Designing a nanobody against the plant protein NSHB2

The surface this nanobody covers on anaerobic nitrite reductase NSHB2, from flowering plants, is mostly helical, with a few loop residues. It mixes many lysines and arginines with small polar, aliphatic and aromatic side chains. Nothing here is measured in a laboratory: structures and binding outcomes alike are computed predictions.

Target sequence: MALVEGNNGVSGGAVSFSEEQEALVLKSWAIMKKDSANIGLRFFLKIFEVAPSASQMFSFLRNSDVPLEKNPKLKTHAMSVFVMLRKAGKVTVRDTTLKRLGATHFKYGVGDAHFEVTRFALLETIKEAVPVDMWSPAMKSAWSEAYNQLVAAIKQEMKPAE

Starting nanobody: QVQLVESGGGLVQAGGSLRLSCAASGFTSSDLLYRWYRQAPGKEREWVAAIDSDSGDTYYADSVKGRFTISRDNAKNTVYLQMNSLKPEDTAVYYCNVDDLWLDPNGEEYWGQGTQVTVSA

The two are predicted to dock like this:
Amino acid sequence: MALVEGNNGVSGGAVSFSEEQEALVLKSWAIMKKDSANIGLRFFLKIFEVAPSASQMFSFLRNSDVPLEKNPKLKTHAMSVFVMLRKAGKVTVRDTTLKRLGATHFKYGVGDAHFEVTRFALLETIKEAVPVDMWSPAMKSAWSEAYNQLVAAIKQEMKPAE
Amino acid sequence: QVQLVESGGGLVQAGGSLRLSCAASGFTSSDLLYRWYRQAPGKEREWVAAIDSDSGDTYYADSVKGRFTISRDNAKNTVYLQMNSLKPEDTAVYYCNVDDLWLDPNGEEYWGQGTQVTVSA
Repeated sequence: MALVEGNNGVSGGAVSFSEEQEALVLKSWAIMKKDSANIGLRFFLKIFEVAPSASQMFSFLRNSDVPLEKNPKLKTHAMSVFVMLRKAGKVTVRDTTLKRLGATHFKYGVGDAHFEVTRFALLETIKEAVPVDMWSPAMKSAWSEAYNQLVAAIKQEMKPAE
Repeated sequence: QVQLVESGGGLVQAGGSLRLSCAASGFTSSDLLYRWYRQAPGKEREWVAAIDSDSGDTYYADSVKGRFTISRDNAKNTVYLQMNSLKPEDTAVYYCNVDDLWLDPNGEEYWGQGTQVTVSA
């Protein structure tokens, strides 16, 4: 349904990302978009706080003596990733983009533990970035489900690049 | 081959305006984030603005919000940076950029040659 043109289950438990959840994601994005570069940076800093070795995946971090929070390439990359998460929340990610994401995650040996650290970092970052009264169990569930859909689509494409 | 060609730089007095262009060619993907960067003498290259070619969404660094506007002409495959209320601290070489780093951090970056903007007091 949501993230990709996937097969749907038709049983009562098969619908996992609703129009209401999509609306919540887009509502929060309208707020976060205005500060997306800084929010994106905070997202990555939380990932590295929980899993410091994840920084080793980025060539521009391995050889840098600039502090992470001031690294210009990290700021740029983090913004790009955060913009891409908006597309996941809108449930539109191009097939060619998913194949490249899958190949990259396969190339760097990304596993379930990495995806779970990223989920945690994402949800905490959004919680901090939106108004307190906007952060609700429904908002958390919407973003968590958007992330689940993206991860499932990425995992389906985790294979060597052609 | 992917190519990015900047133009429109020049000398302008403080308070003036310039419009930079970035002509793009050779792209096969439409899911791109076009960016403007700038590099002042003796400083690191810094991000200025971005436009998502798919949605048209725009993003700006705090130092330029309200003064600069990024836009794209899909028919001409050209990205623009309208710079108003220019200040001497905006003096820099301005670069257009697109990259695959968000898809592969060791992937390819595509940069233009840069165009010089000089803002006199």

Residues are numbered sequentially along each chain, rather than by an antibody scheme. The binder starts with all three of its binding loops, CDR1, CDR2 and CDR3, against the target, along with some framework residues. Each step makes replacements in the working design, the best binder so far, and is compared with it.

1. What does Leu103→Phe do in CDR3? Result: predicted affinity is about the same. The leucine lies against the target's Arg100 and Leu101, and its backbone hydrogen-bonds to target Thr104. The phenylalanine finds no lasting contact, and binder Ser30 loses its hydrogen bond to target Arg94. The contacts do not explain why these losses cost so little. The working design keeps leucine.

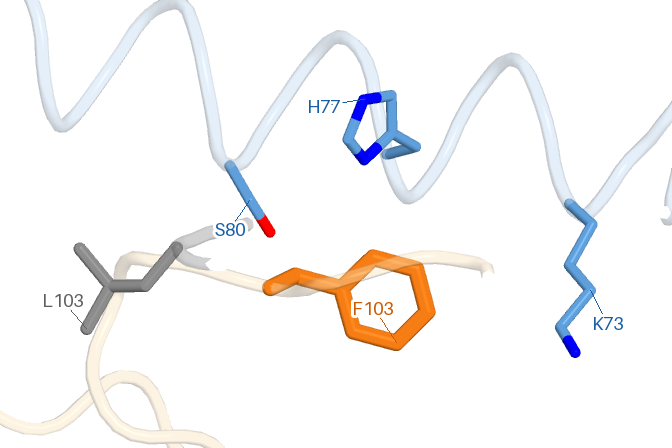
Leu103→Phe near target Lys73, His77 and Ser80, with the old binder laid onto the new pose, the old side chain gray, the new one orange and target residues blue. Dashes in these pictures mark polar contacts in a single prediction; the text follows the consensus of the predictions, so the two can differ.

2. How does Asp99→Tyr, also in CDR3, fare? Result: the binder is less likely to bind, by the model. The aspartate has no steady partner on the target, yet with tyrosine the complex cannot be placed reliably. Lost contacts cannot account for this; perhaps the large ring crowds the interface or disturbs the loop. Aspartate stays.

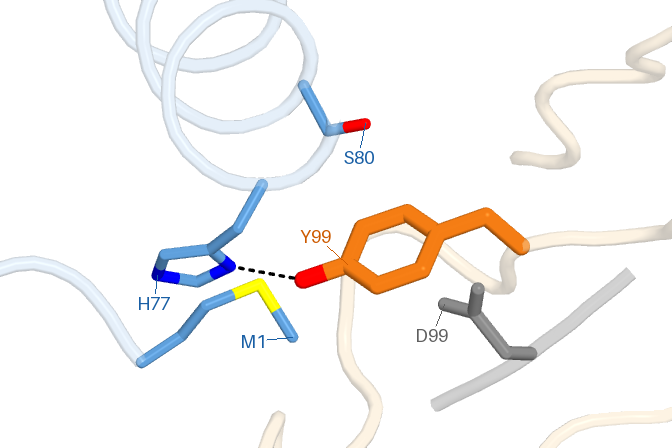
Asp99→Tyr with target Met1, His77 and Ser80.

3. What follows from Asp54→Phe in CDR2? Result: computed binding is essentially unchanged. The aspartate forms salt bridges, pairings of opposite charges, with target Lys87 and Arg94, whereas the phenylalanine rests against Arg94. Binder Asp31 gains a hydrogen bond to the Arg94 backbone, while binder Tyr59 leaves target Ser36 and binder Asp104 loses its salt bridge to target Lys107. Ring contact with arginine may offset the lost charge pairing. The replacement is not adopted.

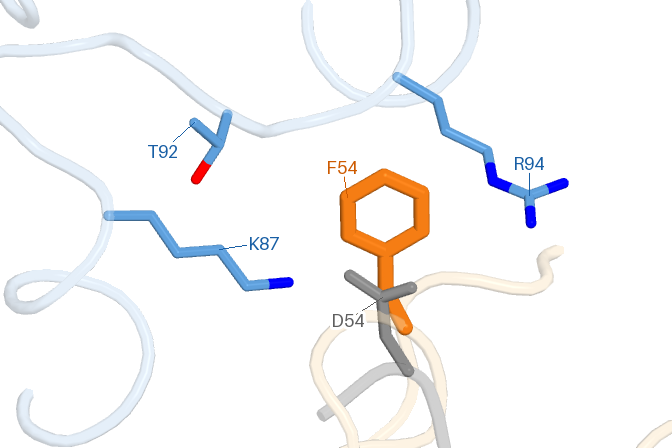
Asp54→Phe with target Lys87, Thr92 and Arg94.

4. Further along CDR2, what about Asp57→Thr? Result: predicted affinity falls. The aspartate sits against target Lys33 and forms salt bridges with both it and Arg86. Neutral threonine cannot pair with those charges, a likely reason why no dependable binding arrangement emerges. The working design retains aspartate.

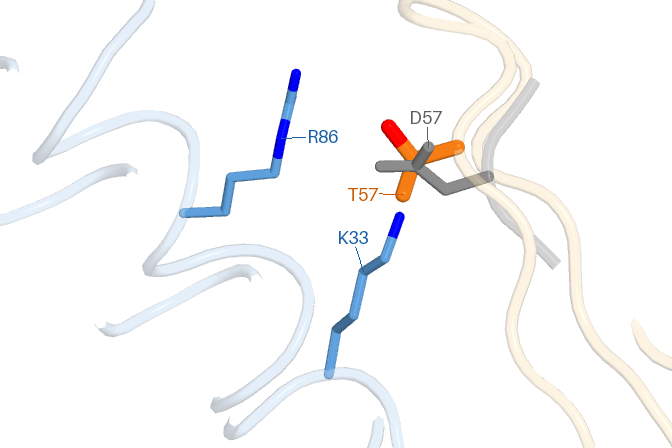
Asp57→Thr with target Lys33 and Arg86.

5. What happens with Asp104→Arg in CDR3? Result: the variant is predicted to bind more weakly. The aspartate makes a salt bridge with target Lys107 and a hydrogen bond with Tyr108. Arginine brings a positive charge to a spot beside that lysine, so repulsion is plausible, though the modelled complex is too uncertain to show it. The replacement is dropped.

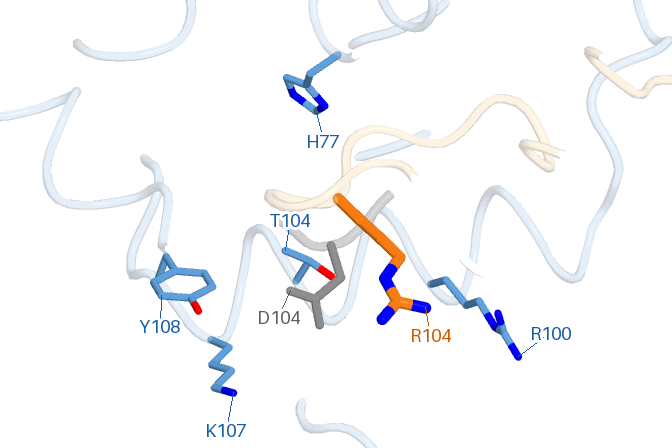
Asp104→Arg with target Arg100, Thr104, Lys107 and Tyr108.

6. Back in CDR2, what does Asp54→Trp bring? Result: predicted affinity holds about level. Tryptophan lies against target Lys87 and Arg94, the same residues that aspartate holds by salt bridges. Their long side chains offer hydrocarbon surface as well as charge, which may be why an acid and either aromatic ring serve similarly. The working design is unchanged.

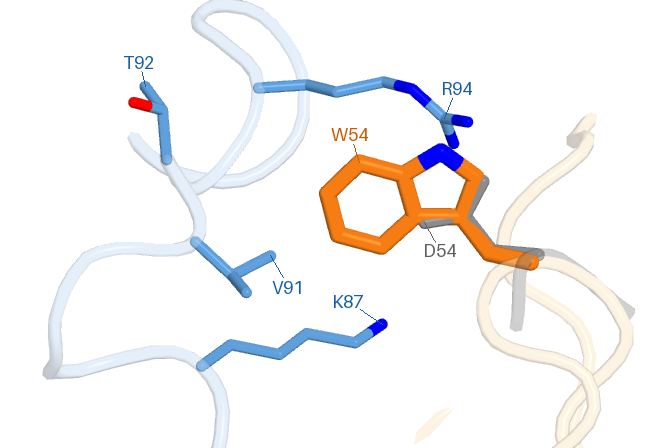
Asp54→Trp with target Lys87, Val91, Thr92 and Arg94.

7. How does the binder respond to Asn106→Tyr in CDR3? Result: computed binding goes down. The asparagine hydrogen-bonds to target Tyr108 and to both the side chain and backbone of Ser59. With tyrosine, the binder's placement becomes uncertain. A long, rigid ring probably cannot reproduce the bonding geometry of a compact amide, and asparagine remains.

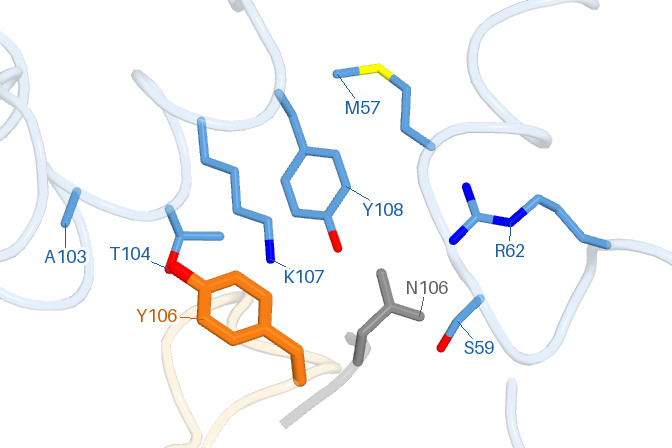
Asn106→Tyr with target Met57, Ser59, Arg62 and Tyr108.

8. And Asn106→Glu, at the same position? Result: by the model, binding is less likely. Again no reliable complex replaces the asparagine's network with target Ser59 and Tyr108. Glutamate is longer, and its side chain accepts hydrogen bonds but cannot donate them. Together with step 7, this suggests the site needs asparagine's particular size and bonding pattern, so it is kept.

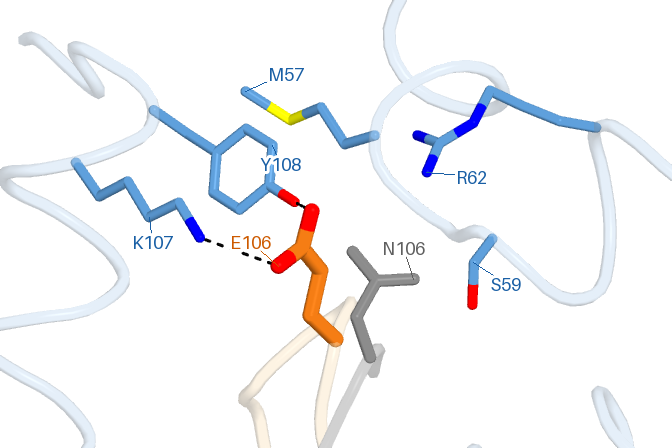
Asn106→Glu with target Ser59, Arg62, Lys107 and Tyr108.

9. What comes of Asp52→Ser + Ser55→Thr + Leu101→Asn + Asp104→Arg, across CDR2 and CDR3? Result: predicted affinity falls sharply. In the working design, Asp52 pairs with target Lys87, Ser55 has no steady partner, the binder's Leu101 backbone bonds to target His77, and Asp104 holds target Lys107 and Tyr108. The variant has no trustworthy placement. Arg104 is unfavorable alone, and losing another acid may add to the damage, but the shares cannot be separated. None is carried forward.

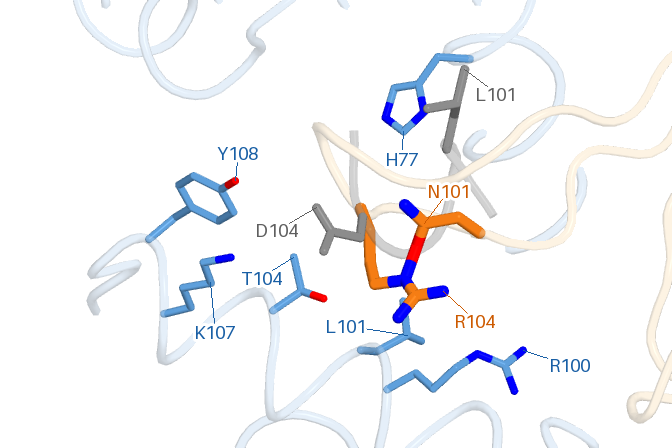
Asp104→Arg and Leu101→Asn with target His77, Arg100, Lys107 and Tyr108.

10. What is the effect of Pro105→Leu in CDR3? Result: the binder is predicted to bind more weakly. Proline nestles against the target's aromatic Phe58 and Tyr108, while the leucine variant yields no convincing complex. Both side chains are nonpolar, so proline's compact shape or its restraint of the backbone is probably what matters. Proline stays.

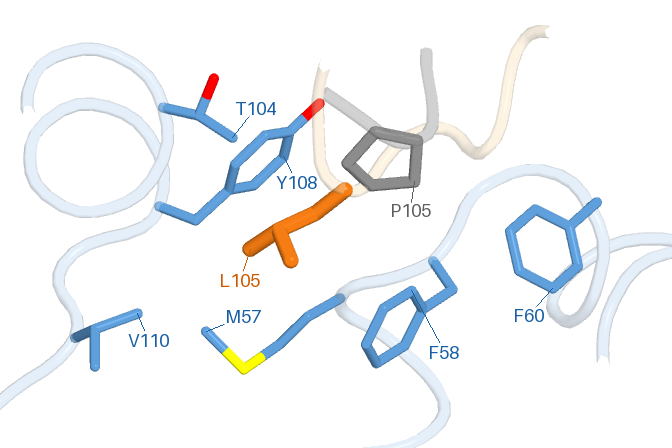
Pro105→Leu with target Phe58, Phe60 and Tyr108.

11. What does Trp102→Asn do in the middle of CDR3? Result: predicted affinity rises greatly. Tryptophan lies against target Ser80, Val81, Met84 and Thr97. Asparagine sits elsewhere, against target Arg100, with a backbone hydrogen bond to Thr104. Its neighbors move too: binder Leu103 now covers target Ser80, Val81, Met84 and Leu101, and binder Leu101 meets target Met84 and Lys87.

   Binder Asp99 gains a hydrogen bond to target Ser80. Target Arg100 exchanges its salt bridge with binder Asp100 for hydrogen bonds to that residue's backbone and to binder Ser29. The links from binder Ser30 to target Arg94 and from binder Asp57 to target Arg86 are lost. Removing the bulky ring seems to let the loop settle into a better fit. This becomes the working design.

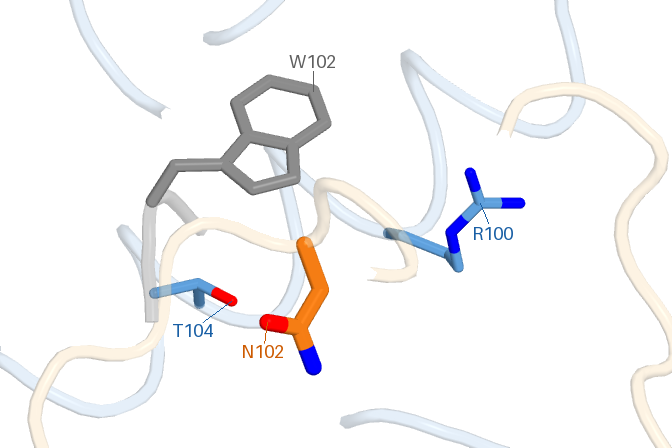
Trp102→Asn with target Arg100 and Thr104, the old binder laid onto the new pose.

12. How does the binder's Leu101→Gln fare in CDR3? Result: computed binding barely moves. Leucine touches target Met84 and Lys87; glutamine keeps only Met84, and binder Asp31 no longer leans on target Arg94. Glutamine's methylene groups may supply enough of the same nonpolar contact. The working design keeps leucine.

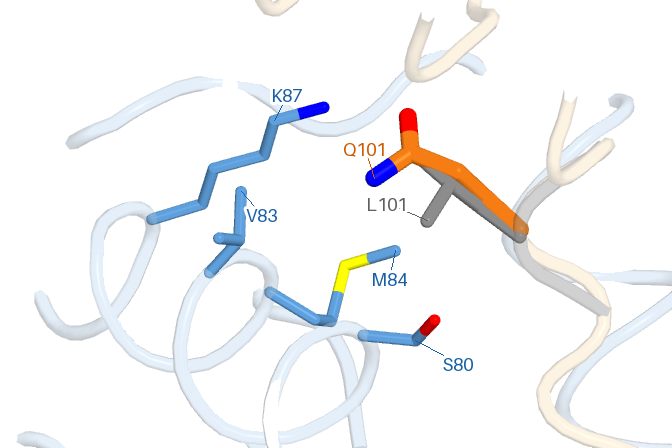
Leu101→Gln with target Ser80, Val83, Met84 and Lys87.

13. What about Asp31→Ser + Leu101→Asp + Asn102→Phe + Asp104→Arg, in CDR1 and CDR3? Result: the variant is far less likely to bind, by the model. Beforehand, Asp31 engages target Lys87, Arg94 and Thr97, binder Leu101 touches target Met84 and Lys87, Asn102 meets target Arg100 and Thr104, and Asp104 pairs with target Lys107. Afterward, the binder has no reliable position. An aromatic at 102 and arginine at 104 are suspects given steps 11 and 5, but neither is isolated here. The set is discarded.

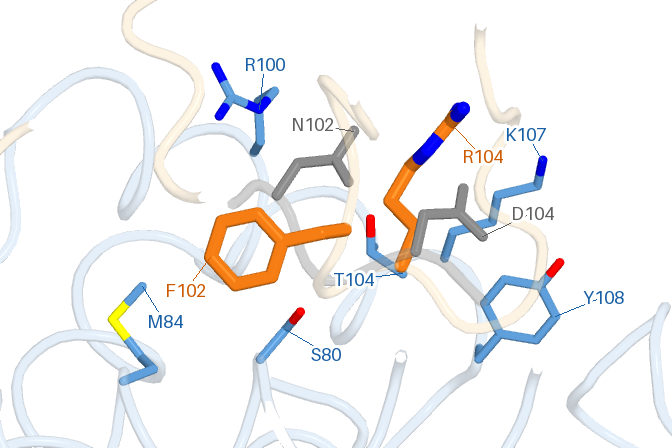
Asp104→Arg and Asn102→Phe with target Met84, Arg100, Thr104 and Lys107.

14. What follows from Asp54→Phe + Asp57→Glu + Leu103→Phe + Asp104→Glu, in CDR2 and CDR3? Result: this variant is predicted to bind more tightly. Phe54 trades salt bridges with target Lys87 and Arg94 for close contact with Thr92 and Arg94. Where Asp57 now only grazes target Lys33, the longer Glu57 forms salt bridges with Lys33 and Arg86 and a hydrogen bond with Trp29. Phe103 covers the same target patch as leucine and adds His77. Glu104 preserves the bonds to target Lys107 and Tyr108, though it no longer touches Thr104.

    Elsewhere, binder Ser30, Leu33 and Glu44 gain contacts with target Arg94, Ser80 and Lys75, respectively, while binder Tyr37, Tyr59 and Pro105 lose theirs with target Thr76, Met79 and His77. Each phenylalanine made little difference alone, but that was before Asn102 rearranged CDR3. Longer reach and fuller packing may both help, and no single replacement can take the credit. All four enter the working design.

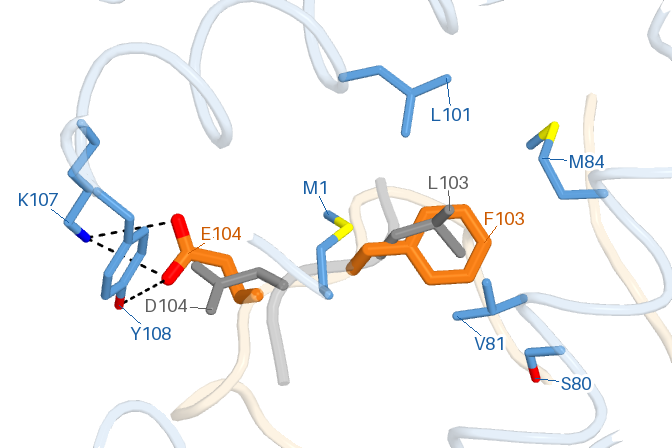
Leu103→Phe and Asp104→Glu with target Val81, Met84, Leu101, Lys107 and Tyr108.

15. How does Glu57→Thr + Leu101→Glu + Asn102→Ile + Phe103→Met, in CDR2 and CDR3, turn out? Result: computed binding goes down steeply. These replacements remove the acid facing target Lys33 and Arg86, charge the residue beside target Met84, put a branched hydrocarbon where Asn102 meets target Arg100, and take the ring off the patch around target Val81. No credible complex is found. Threonine at 57 is also unfavorable in step 4, though any of the changes could contribute. The working design stands.

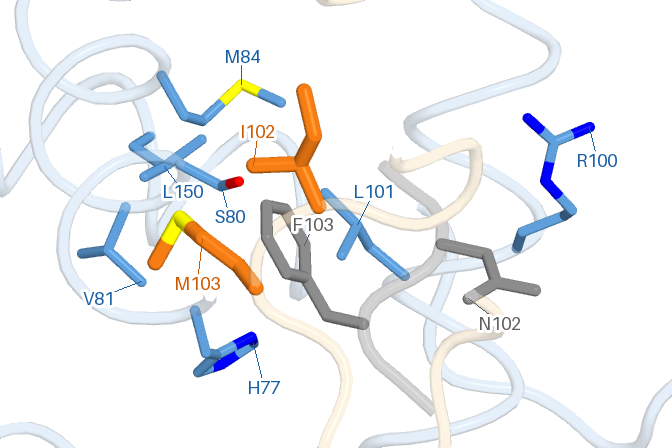
Phe103→Met and Asn102→Ile with target His77, Val81, Met84 and Arg100.

16. What does Arg35→His do in CDR1? Result: predicted affinity drops a long way. Arginine lies along target Met79 and hydrogen-bonds to Ser80 and the Thr76 backbone. Histidine keeps only the Ser80 bond, and the binder shifts on the target. Binder Tyr37, Tyr59 and Asp99 pick up target Thr76, Met79 and His77, respectively, but binder Glu44 loses target Lys75, and Asn102 loses target Arg100 and Thr104. Arginine's reach appears to keep the wider interface aligned, and it is retained.

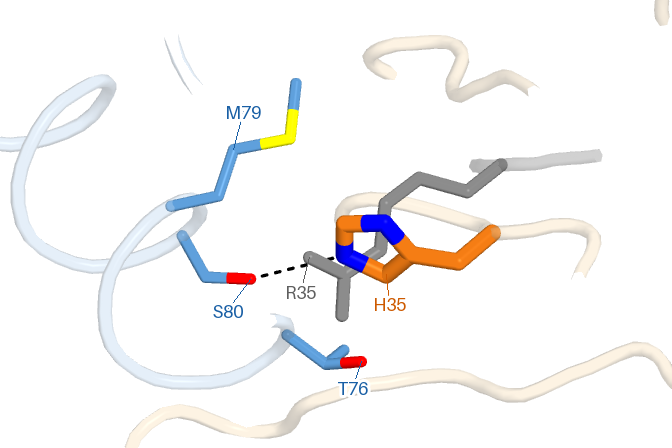
Arg35→His with target Thr76, Met79 and Ser80.

17. What happens with Asp31→Gln + Thr58→Pro + Phe103→Met + Glu109→Arg, spread over all three loops? Result: the binder is predicted to bind much more weakly. In the working design, Asp31 bonds to target Arg94 and Thr97, the Thr58 backbone bonds to target Lys33, Phe103 covers the patch around target Val81, and Glu109 pairs with target Lys73. The variant cannot be positioned with confidence. Neutralizing one acid, reversing another, constraining the backbone and removing a ring are all possible causes. None is kept.

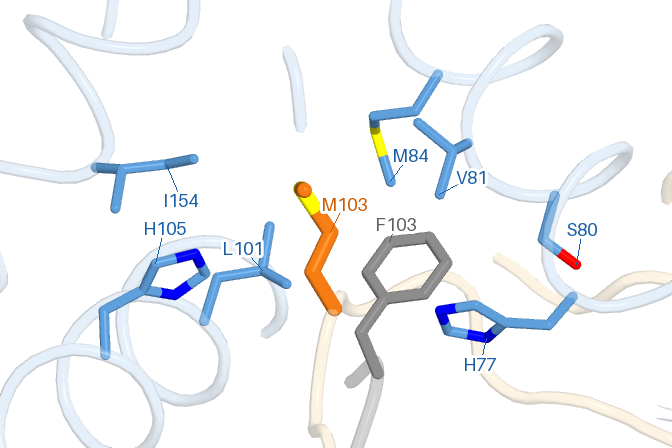
Phe103→Met with target His77, Ser80, Val81, Met84 and Leu101.

The best design overall comes from step 14 and carries Asp54→Phe + Asp57→Glu + Trp102→Asn + Leu103→Phe + Asp104→Glu. Its predicted affinity is far above the starting nanobody's, and its interface is modelled with confidence.

Final nanobody: QVQLVESGGGLVQAGGSLRLSCAASGFTSSDLLYRWYRQAPGKEREWVAAIDSFSGETYYADSVKGRFTISRDNAKNTVYLQMNSLKPEDTAVYYCNVDDLNFEPNGEEYWGQGTQVTVSA

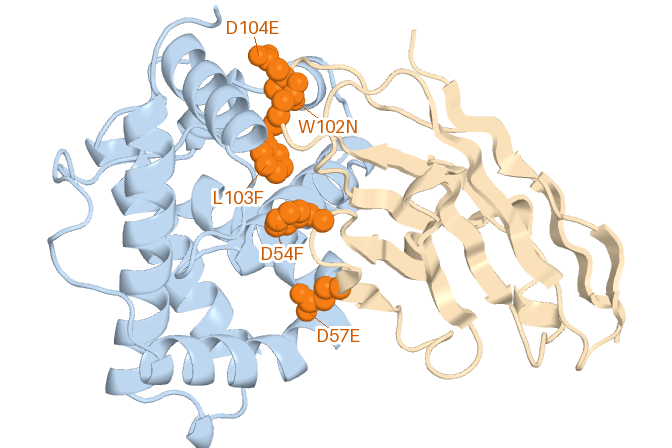
The whole final complex, with the target pale blue, the binder pale orange and side chains that differ from the start as orange spheres.

What does this target want from a binder? In CDR3, the predictions favor a small polar asparagine at 102 over tryptophan, with a hydrophobic residue at 103, phenylalanine in the best design, covering target His77, Ser80, Val81, Met84 and Leu101. They favor Pro105 against target Phe58 and Tyr108, and Asn106 bonding to target Ser59 and Tyr108. In CDR1, they favor the long Arg35 reaching target Thr76, Met79 and Ser80.

The target's positive charges are best met, by the model, with acids at binder position 57, facing Lys33 and Arg86, and at 104, facing Lys107. Binder Asp31, Asp52 and Glu109 also pair with target Arg94, Lys87 and Lys73, though they are only ever replaced in groups. There is more freedom at binder position 54, which takes an acid or an aromatic ring, and at 101, which takes leucine or glutamine.

The predictions argue against tyrosine at binder position 99, threonine at 57, arginine at 104, leucine at 105, tyrosine or glutamate at 106, and the shorter histidine at 35.